The binder covers a face of its target where two helices run alongside the edge of a β-sheet, with nonpolar side chains in the middle and charged and polar ones around the rim. The target is a RelE/ParE family toxin from a type II toxin-antitoxin system of Streptococcus, and the binder is a helical miniprotein of 65 residues. Every structure and outcome here is computed rather than measured, with effects on binding inferred from how the modelled complexes score.

Target sequence: MDRYKVELAPEVFEQIQSIKNYITVVLQSLVNADRTVERIFDDLERLELFPERGFDADEKVGVQLSKHVKSRGISISKGSYLAFYTIKEDEKLVYVTHLVSSKSDYASLFKL

Starting binder: MPIFEFFFRVLEELRREGHFDPEHRSLVEQAKAMAERAARGEATFKERLELHEAIMNYAKRVRAQ

Predicted starting complex, target first:
């Protein structure tokens, strides 16, 4: 069984913290903030197995998200977010580079 | 970059800026301890998130003074 190590970019932790703070402060629900963060992490951990099944993130966004390497993506947290990641097969490493709201105009964030 | 490399770079930048009080020292020790646990597969994403928040909140607070 091939297990990959899953690493998250600092920017992904920052985004998760923003989600947590939004639910805690604006929606005033510590319970839902904790549940959402746990669900995000559980979904990201599943990338340890079969990360190749993710969709073509570069095609979905319309630009190459990572220099010199193809990005894949998965929908997480009941469809609320998309996680974009790269795979370094020689290191068995999944590196999660982006986390975006599935309902945002995220493609415009990457166009020059 | 890996998250622990990021933590140590931020903490070193803060020390160079003159921020090396007891709270800074505590954050450095927490980052070292968590990096050791992560090397053994014993550090959760949630624990890393909590440390990220603590470091960034400290950085924001001391840089605003």
């Amino acid at each position: 069984m091939d297990r990959y190590k899953v690493e998250l970019a600092p920017e992904v932790f920052e985004q998760i913290q923003s989600i947590k703070n939004y639910i805690t402060v604006v929606l005033q629900s510590l319970v839902n903030a904790d549940r959402t963060v746990e669900r995000i992490f559980d979904d990201l951990e599943r990338l340890e197995l079969f990360p190749e099944r993710g969709f073509d993130a570069d095609e979905k966004v319309g630009v190459q998200l990572s220099k010199h390497v193809k990005s894949r993506g998965i929908s997480i947290s009941k469809g609320s977010y998309l996680a974009f990641y790269t795979i370094k097969e020689d290191e068995k490493l999944v590196y999660v580079t982006h986390l975006v709201s599935s309902k945002s105009d995220y493609a415009s964030l990457f166009k020059l | 970059m890996p998250i622990f490399e990021f933590f140590f770079r931020v903490l070193e930048e803060l020390r160079r800026e003159g921020h090396f009080d007891p709270e800074h020292r505590s954050l450095v020790e927490q980052a070292k301890a968590m990096a050791e646990r992560a090397a053994r597969g014993e550090a959760t994403f949630k624990e890393r998130l909590e440390l990220h928040e603590a470091i960034m909140n400290y950085a924001k607070r001391v840089r605003a003074q």

On the target, the helices contribute P10, F13, E14, I16, Q17, K20, V37, E38, F41, L44 and E45 to this surface, and the strands contribute K5, V6, E7, L8 and Y95. The starting binder meets it with M1 at its N-terminus, I3 and F6 in helix 1, and F45, K46, R48, L49, H52 and E53 in helix 3. Substitutions always refer to the binder, and each design is built on, and compared with, the best design so far.

## Design 1: positions 46, 52 and 53

K46W/H52N/E53L ranks far worse than the starting binder. Originally, K46 lies against the target's F41, H52 touches its F13 and E14, and E53 rests on its Q17 while forming a salt bridge with its K20. The variant cannot be placed reliably on the target, so its contacts are unknown. Leucine cannot make that salt bridge, asparagine offers less surface than histidine, and tryptophan needs more room than lysine; any of these could contribute.

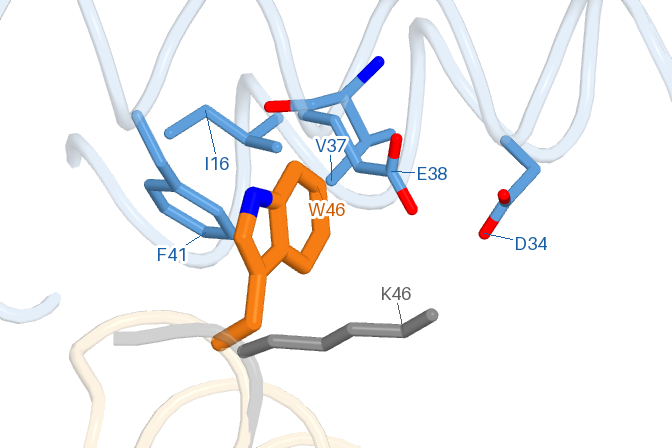
K46W near target I16, D34, V37, E38 and F41, with the variant overlaid on the earlier pose and the old side chain in gray, the new in orange and target residues in blue. Dashes in these pictures mark polar contacts in a single prediction; only those that persist from model to model count as bonds in the text.

## Design 2: positions 45 and 49

The calculation strongly disfavors F45Y/L49T. Both helix 3 residues start on largely nonpolar surface: F45 against the target's V6, L8, F41 and E45, and L49 against its F13, I16, Q17 and F41. No trustworthy complex emerges for the variant. Each substitution brings a hydroxyl into this greasy region, and threonine is also shorter than leucine, but their effects cannot be separated.

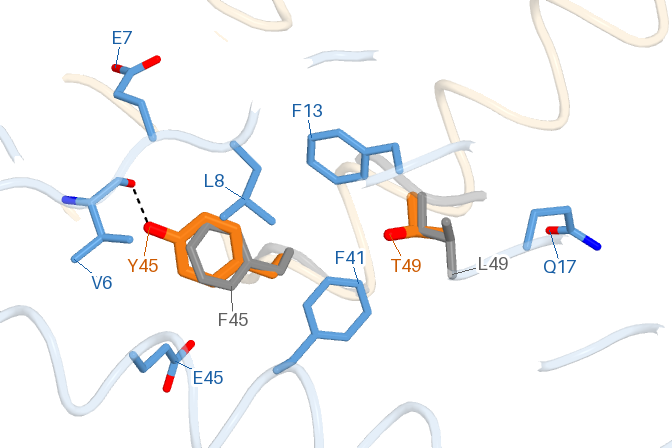
F45Y/L49T with target V6, E7, L8, F13, Q17, F41 and E45.

## Design 3: positions 1 and 49

M1Y/L49T also ranks much worse. In the starting binder, M1 makes a backbone hydrogen bond to the target's Y95; in the variant, the whole binding arrangement is uncertain. L49T is shared with the previous design, which makes it the likelier cause, though it is never tested alone.

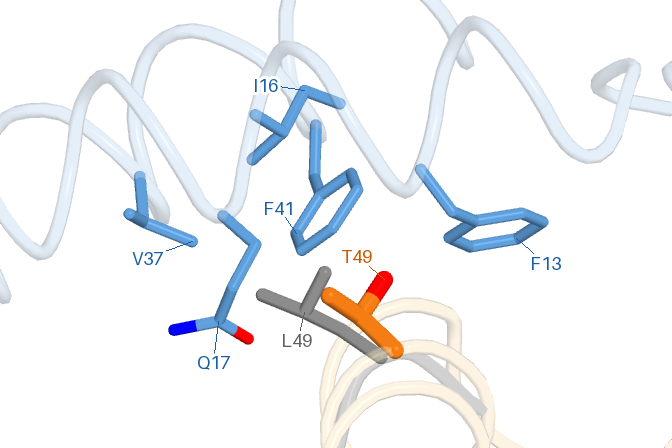
L49T overlaid on the earlier pose, beside target F13, I16, Q17, V37 and F41.

## Design 4: positions 45 and 49

F45Y/L49E is computed to be highly unfavorable. This time there is a complex to inspect. Y45 keeps the phenylalanine's neighbors and adds a hydrogen bond to the backbone of the target's V6. E49 still touches the target's F13 and F41 but loses I16 and Q17. A carboxylate gives up favorable interactions with water when it sits among nonpolar groups, a cost that may outweigh the new hydrogen bond.

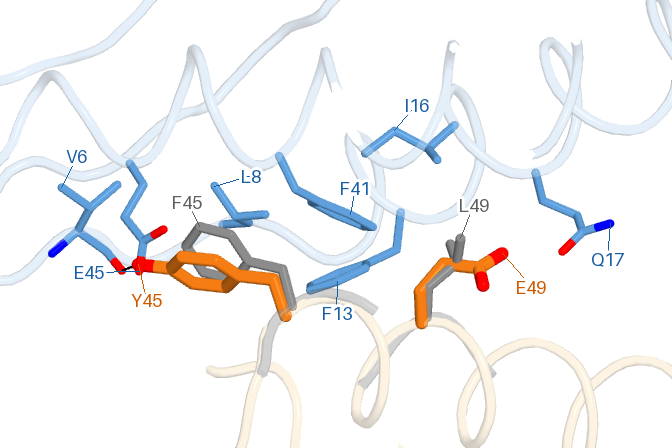
F45Y/L49E with target V6, L8, F13, I16, Q17, F41 and E45.

## Design 5: positions 3 and 49

With I3V/L49R, the binder again ranks far worse. I3, in helix 1, originally leans on the target's P10 and F13, and valine shortens it by a carbon. Arginine brings a positive charge to the spot leucine filled. The charge seems the greater disturbance, but the model settles on no dependable pose that could show it.

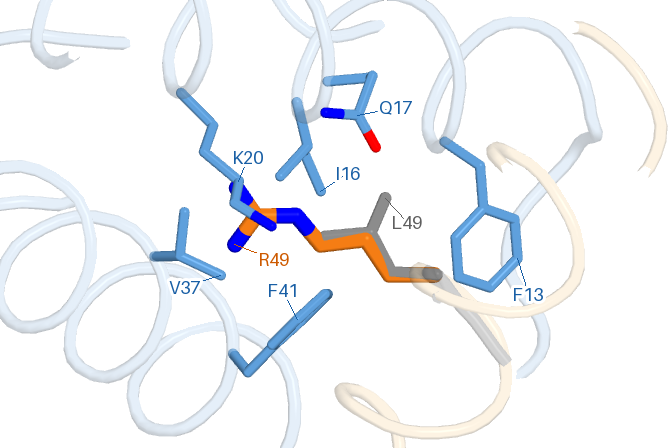
L49R overlaid on the earlier pose, among target F13, I16, Q17, K20, V37 and F41.

## Design 6: position 49

L49K is heavily disfavored by the calculation. The binder again lacks a convincing placement, and here a single substitution is responsible. Lysine probably fares badly because its charged tip has no partner among the target's F13, I16 and F41, and the nearby K20 carries the same charge. Together with the threonine, glutamate and arginine designs, this suggests that position 49 needs a nonpolar side chain.

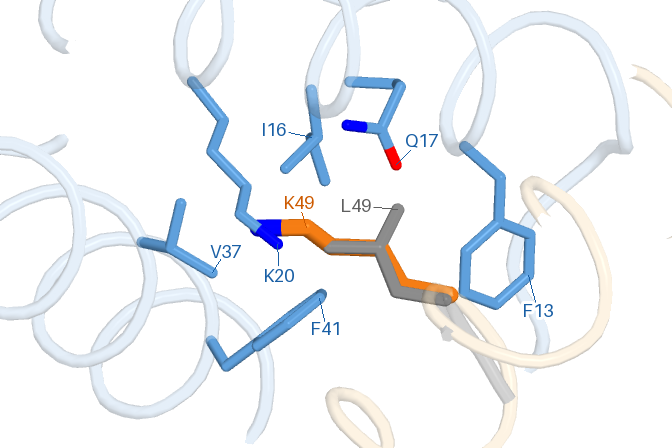
L49K overlaid on the earlier pose, among target F13, I16, Q17, K20, V37 and F41.

## Design 7: positions 20 and 49

F20D/L49F ranks better and becomes the best design so far. F49 keeps all of leucine's partners and also reaches the target's K20 and V37. Elsewhere, the binder's F45 picks up the target's L44, and N57 gains a hydrogen bond to the target's Q17. The larger ring plausibly fills the nonpolar hollow more completely. Binder position 20 lies in a loop and makes no lasting target contact with either side chain, so L49F is the likelier source of the gain, although the two are not tested apart.

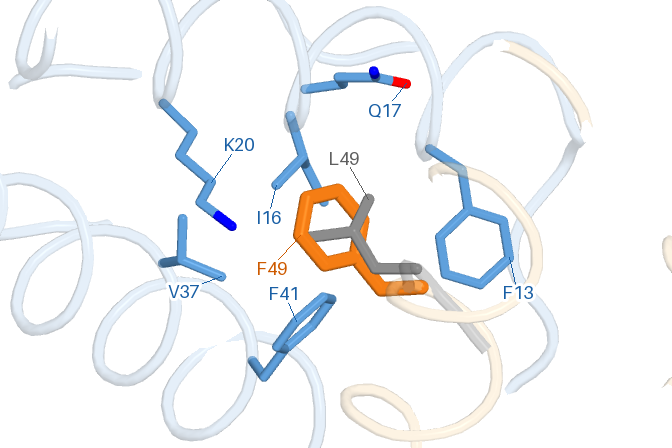
L49F with target F13, I16, Q17, K20, V37 and F41.

## Design 8: positions 6, 45 and 48

F6W/F45M/R48V ranks about the same as design 7 and is not kept. W6 sits on the target's P10 as phenylalanine does, and the flexible, nonpolar M45 covers the same residues as F45. V48 stays against the target's F13 but gives up the salt bridge that R48 makes with its E7 in design 7. Meanwhile, H52 gains a hydrogen bond to the target's Q17, E53 settles against its K20, and K46 leaves its F41. Either each substitution is tolerated or their effects cancel.

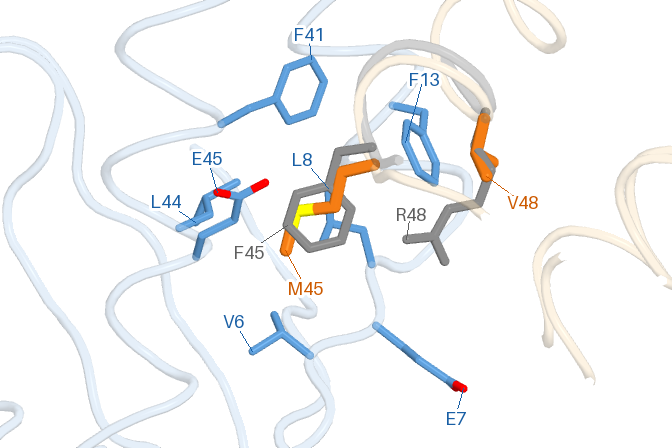
F45M/R48V with target V6, E7, L8, F13, F41, L44 and E45.

## Design 9: positions 45 and 49

The calculation disfavors F45Y/F49M relative to design 7. Y45 again hydrogen-bonds to the backbone of the target's V6 and now touches its F13, but no longer nestles against V6 or L44. M49 holds the target's F13, I16, V37 and F41 while losing Q17 and K20. The salt bridges from K46 to the target's E38 and from E53 to its K20 disappear, as does the contact between H52 and its F13, although E53 gains a hydrogen bond to its Q17. Methionine may fill the hollow less well than a ring, but the tyrosine could share the blame.

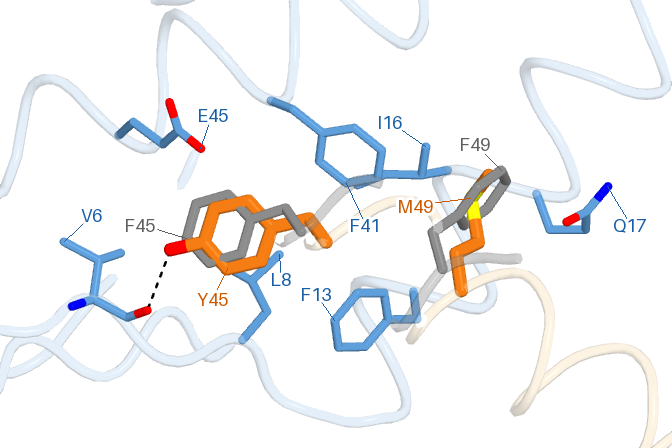
F45Y/F49M with target V6, L8, F13, I16, Q17, F41 and E45.

## Design 10: position 56

M56K ranks worse. M56, farther along helix 3, only grazes the target's E14 and Q17, whereas K56 lies against E14 and forms a salt bridge with it. H52 also gains a hydrogen bond to that glutamate, and E53 replaces N57 as the hydrogen-bond partner of the target's Q17. These contacts do not clearly explain the decline, though an exposed salt bridge often earns little because water competes for both charges.

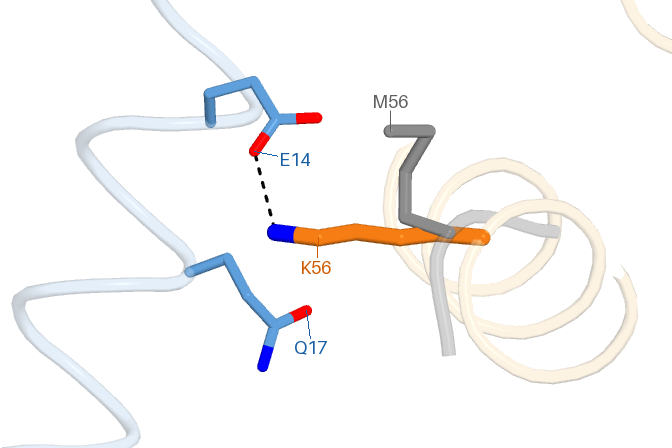
M56K with target E14 and Q17.

## Design 11: position 52

H52F is computed to be favorable, and it joins F20D/L49F in the best design so far. Histidine touches the target's F13 and E14; phenylalanine keeps both and extends to Q17. With no other substitution present, the gain belongs to this one. A slightly larger, nonpolar ring probably covers the target's F13 and the carbon stems of its neighbors more effectively.

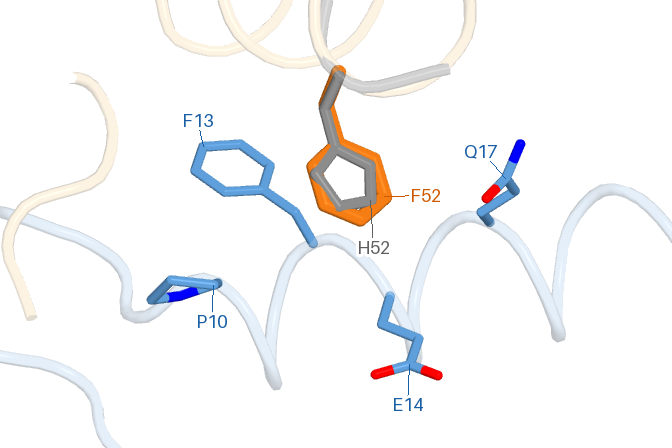
H52F with target P10, F13, E14 and Q17.

## Design 12: positions 6, 45 and 56

F6Y/F45M/M56S leaves the ranking essentially unchanged, so design 11 stays. Y6 maintains the contact with the target's P10, and M45 again matches phenylalanine's coverage of V6, L8, F41, L44 and E45. S56 turns a glancing contact with the target's Q17 into a hydrogen bond, with no evident benefit to the design as a whole. Positions 6 and 45 seem to allow some choice among large side chains.

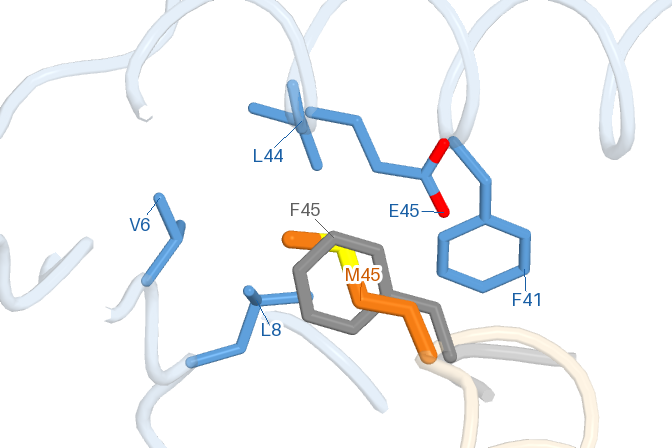
F45M with target V6, L8, F41, L44 and E45.

## Design 13: position 47

E47Q is computed to be roughly neutral and is not carried forward. Although position 47 lies between interface residues in helix 3, neither side chain engages the target consistently. Adjacent residues in a helix point about 100 degrees apart, which may be why removing this charge matters so little.

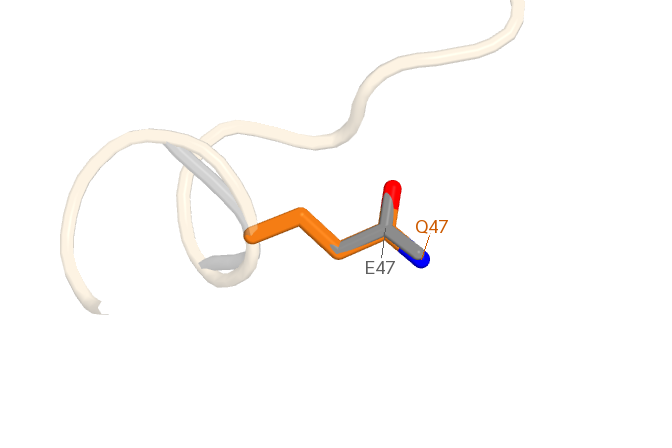
E47Q, with no target residue near enough to draw.

## Design 14: position 52

F52N ranks worse than design 11. The ring's contacts with the target's F13, E14 and Q17 give way to a hydrogen bond from N52 to E14, and the hydrogen bond to Q17 passes from the binder's N57 to its E53. With both histidine and asparagine ranking below phenylalanine, nonpolar coverage appears to be worth more here than polar bonding.

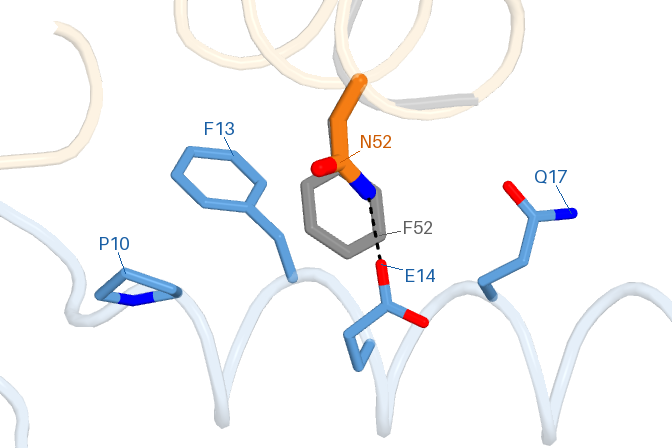
F52N with target P10, F13, E14 and Q17.

## Design 15: position 13

The calculation is about indifferent to E13D, and design 11 remains the best design so far. This helix 1 residue has no persistent contact with the target before or after. Shortening it while keeping its charge presumably leaves the interface undisturbed.

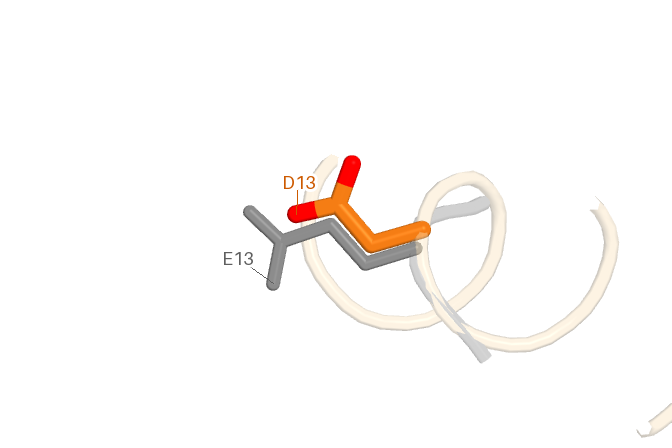
E13D, with no target residue near enough to draw.

## Design 16: positions 7, 48 and 60

F7L/R48I/K60A is favored by the calculation, and all three substitutions are kept. I48 stays against the target's F13 but loses arginine's salt bridge to its E7. Positions 7 and 60 make no regular target contact in either form. At the N-terminus, M1 trades its backbone hydrogen bond to the target's Y95 for contact with E7, and P2 comes to rest on Y95; in helix 3, E53 moves off the target's Q17. Isoleucine may suit the aromatic F13, but the similar valine belongs to a neutral design, and the contacts do not reveal which substitution helps.

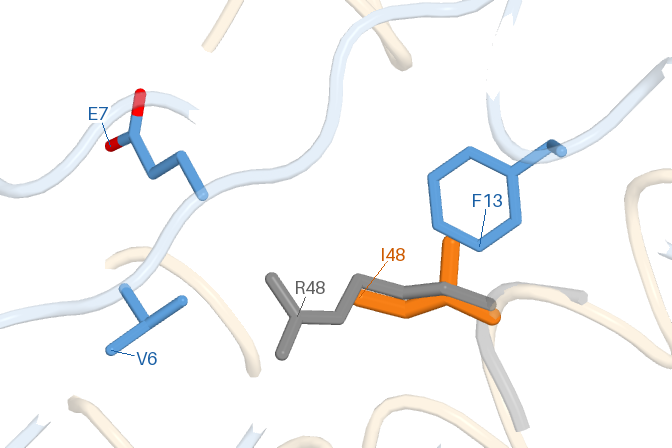
R48I with target V6, E7 and F13.

## The final binder

Design 16 is the best overall. It carries F7L/F20D/R48I/L49F/H52F/K60A, ranks far better than the starting binder and has a confidently predicted interface.

Final binder: MPIFEFLFRVLEELRREGHDDPEHRSLVEQAKAMAERAARGEATFKEIFELFEAIMNYAARVRAQ

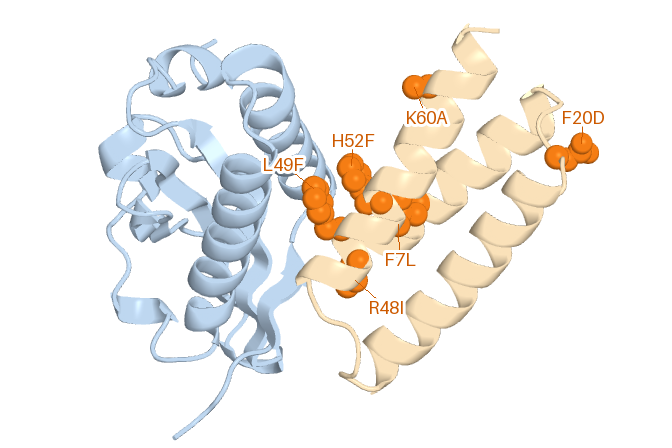
The final complex, with the target in pale blue, the binder in pale orange and side chains that differ from the start as orange spheres.

The predictions favor a binder that covers the nonpolar surface around the target's F13 and F41 with large hydrophobic side chains from helix 3. Position 49 looks the most demanding, with phenylalanine in the best designs, reaching from the target's F13 and I16 to its V37 and F41. Position 52 also prefers phenylalanine, laid across F13, E14 and Q17. Position 45 accepts phenylalanine or, apparently, methionine over V6, L8, F41 and L44. The binder's I48 and I3 add cover on the target's F13, and I3 and an aromatic residue at position 6 meet its P10.

Around this core, the final model keeps salt bridges from K46 to the target's E38 and from E53 to its K20, and a hydrogen bond from N57 to its Q17, though none is tested alone. The calculations argue against charged or small polar residues at position 49, asparagine at 52 and lysine at 56. Tyrosine at 45 appears only in disfavored designs, but always alongside a substitution at 49. On this surface, a new hydrogen bond or salt bridge is not predicted to make up for lost nonpolar packing.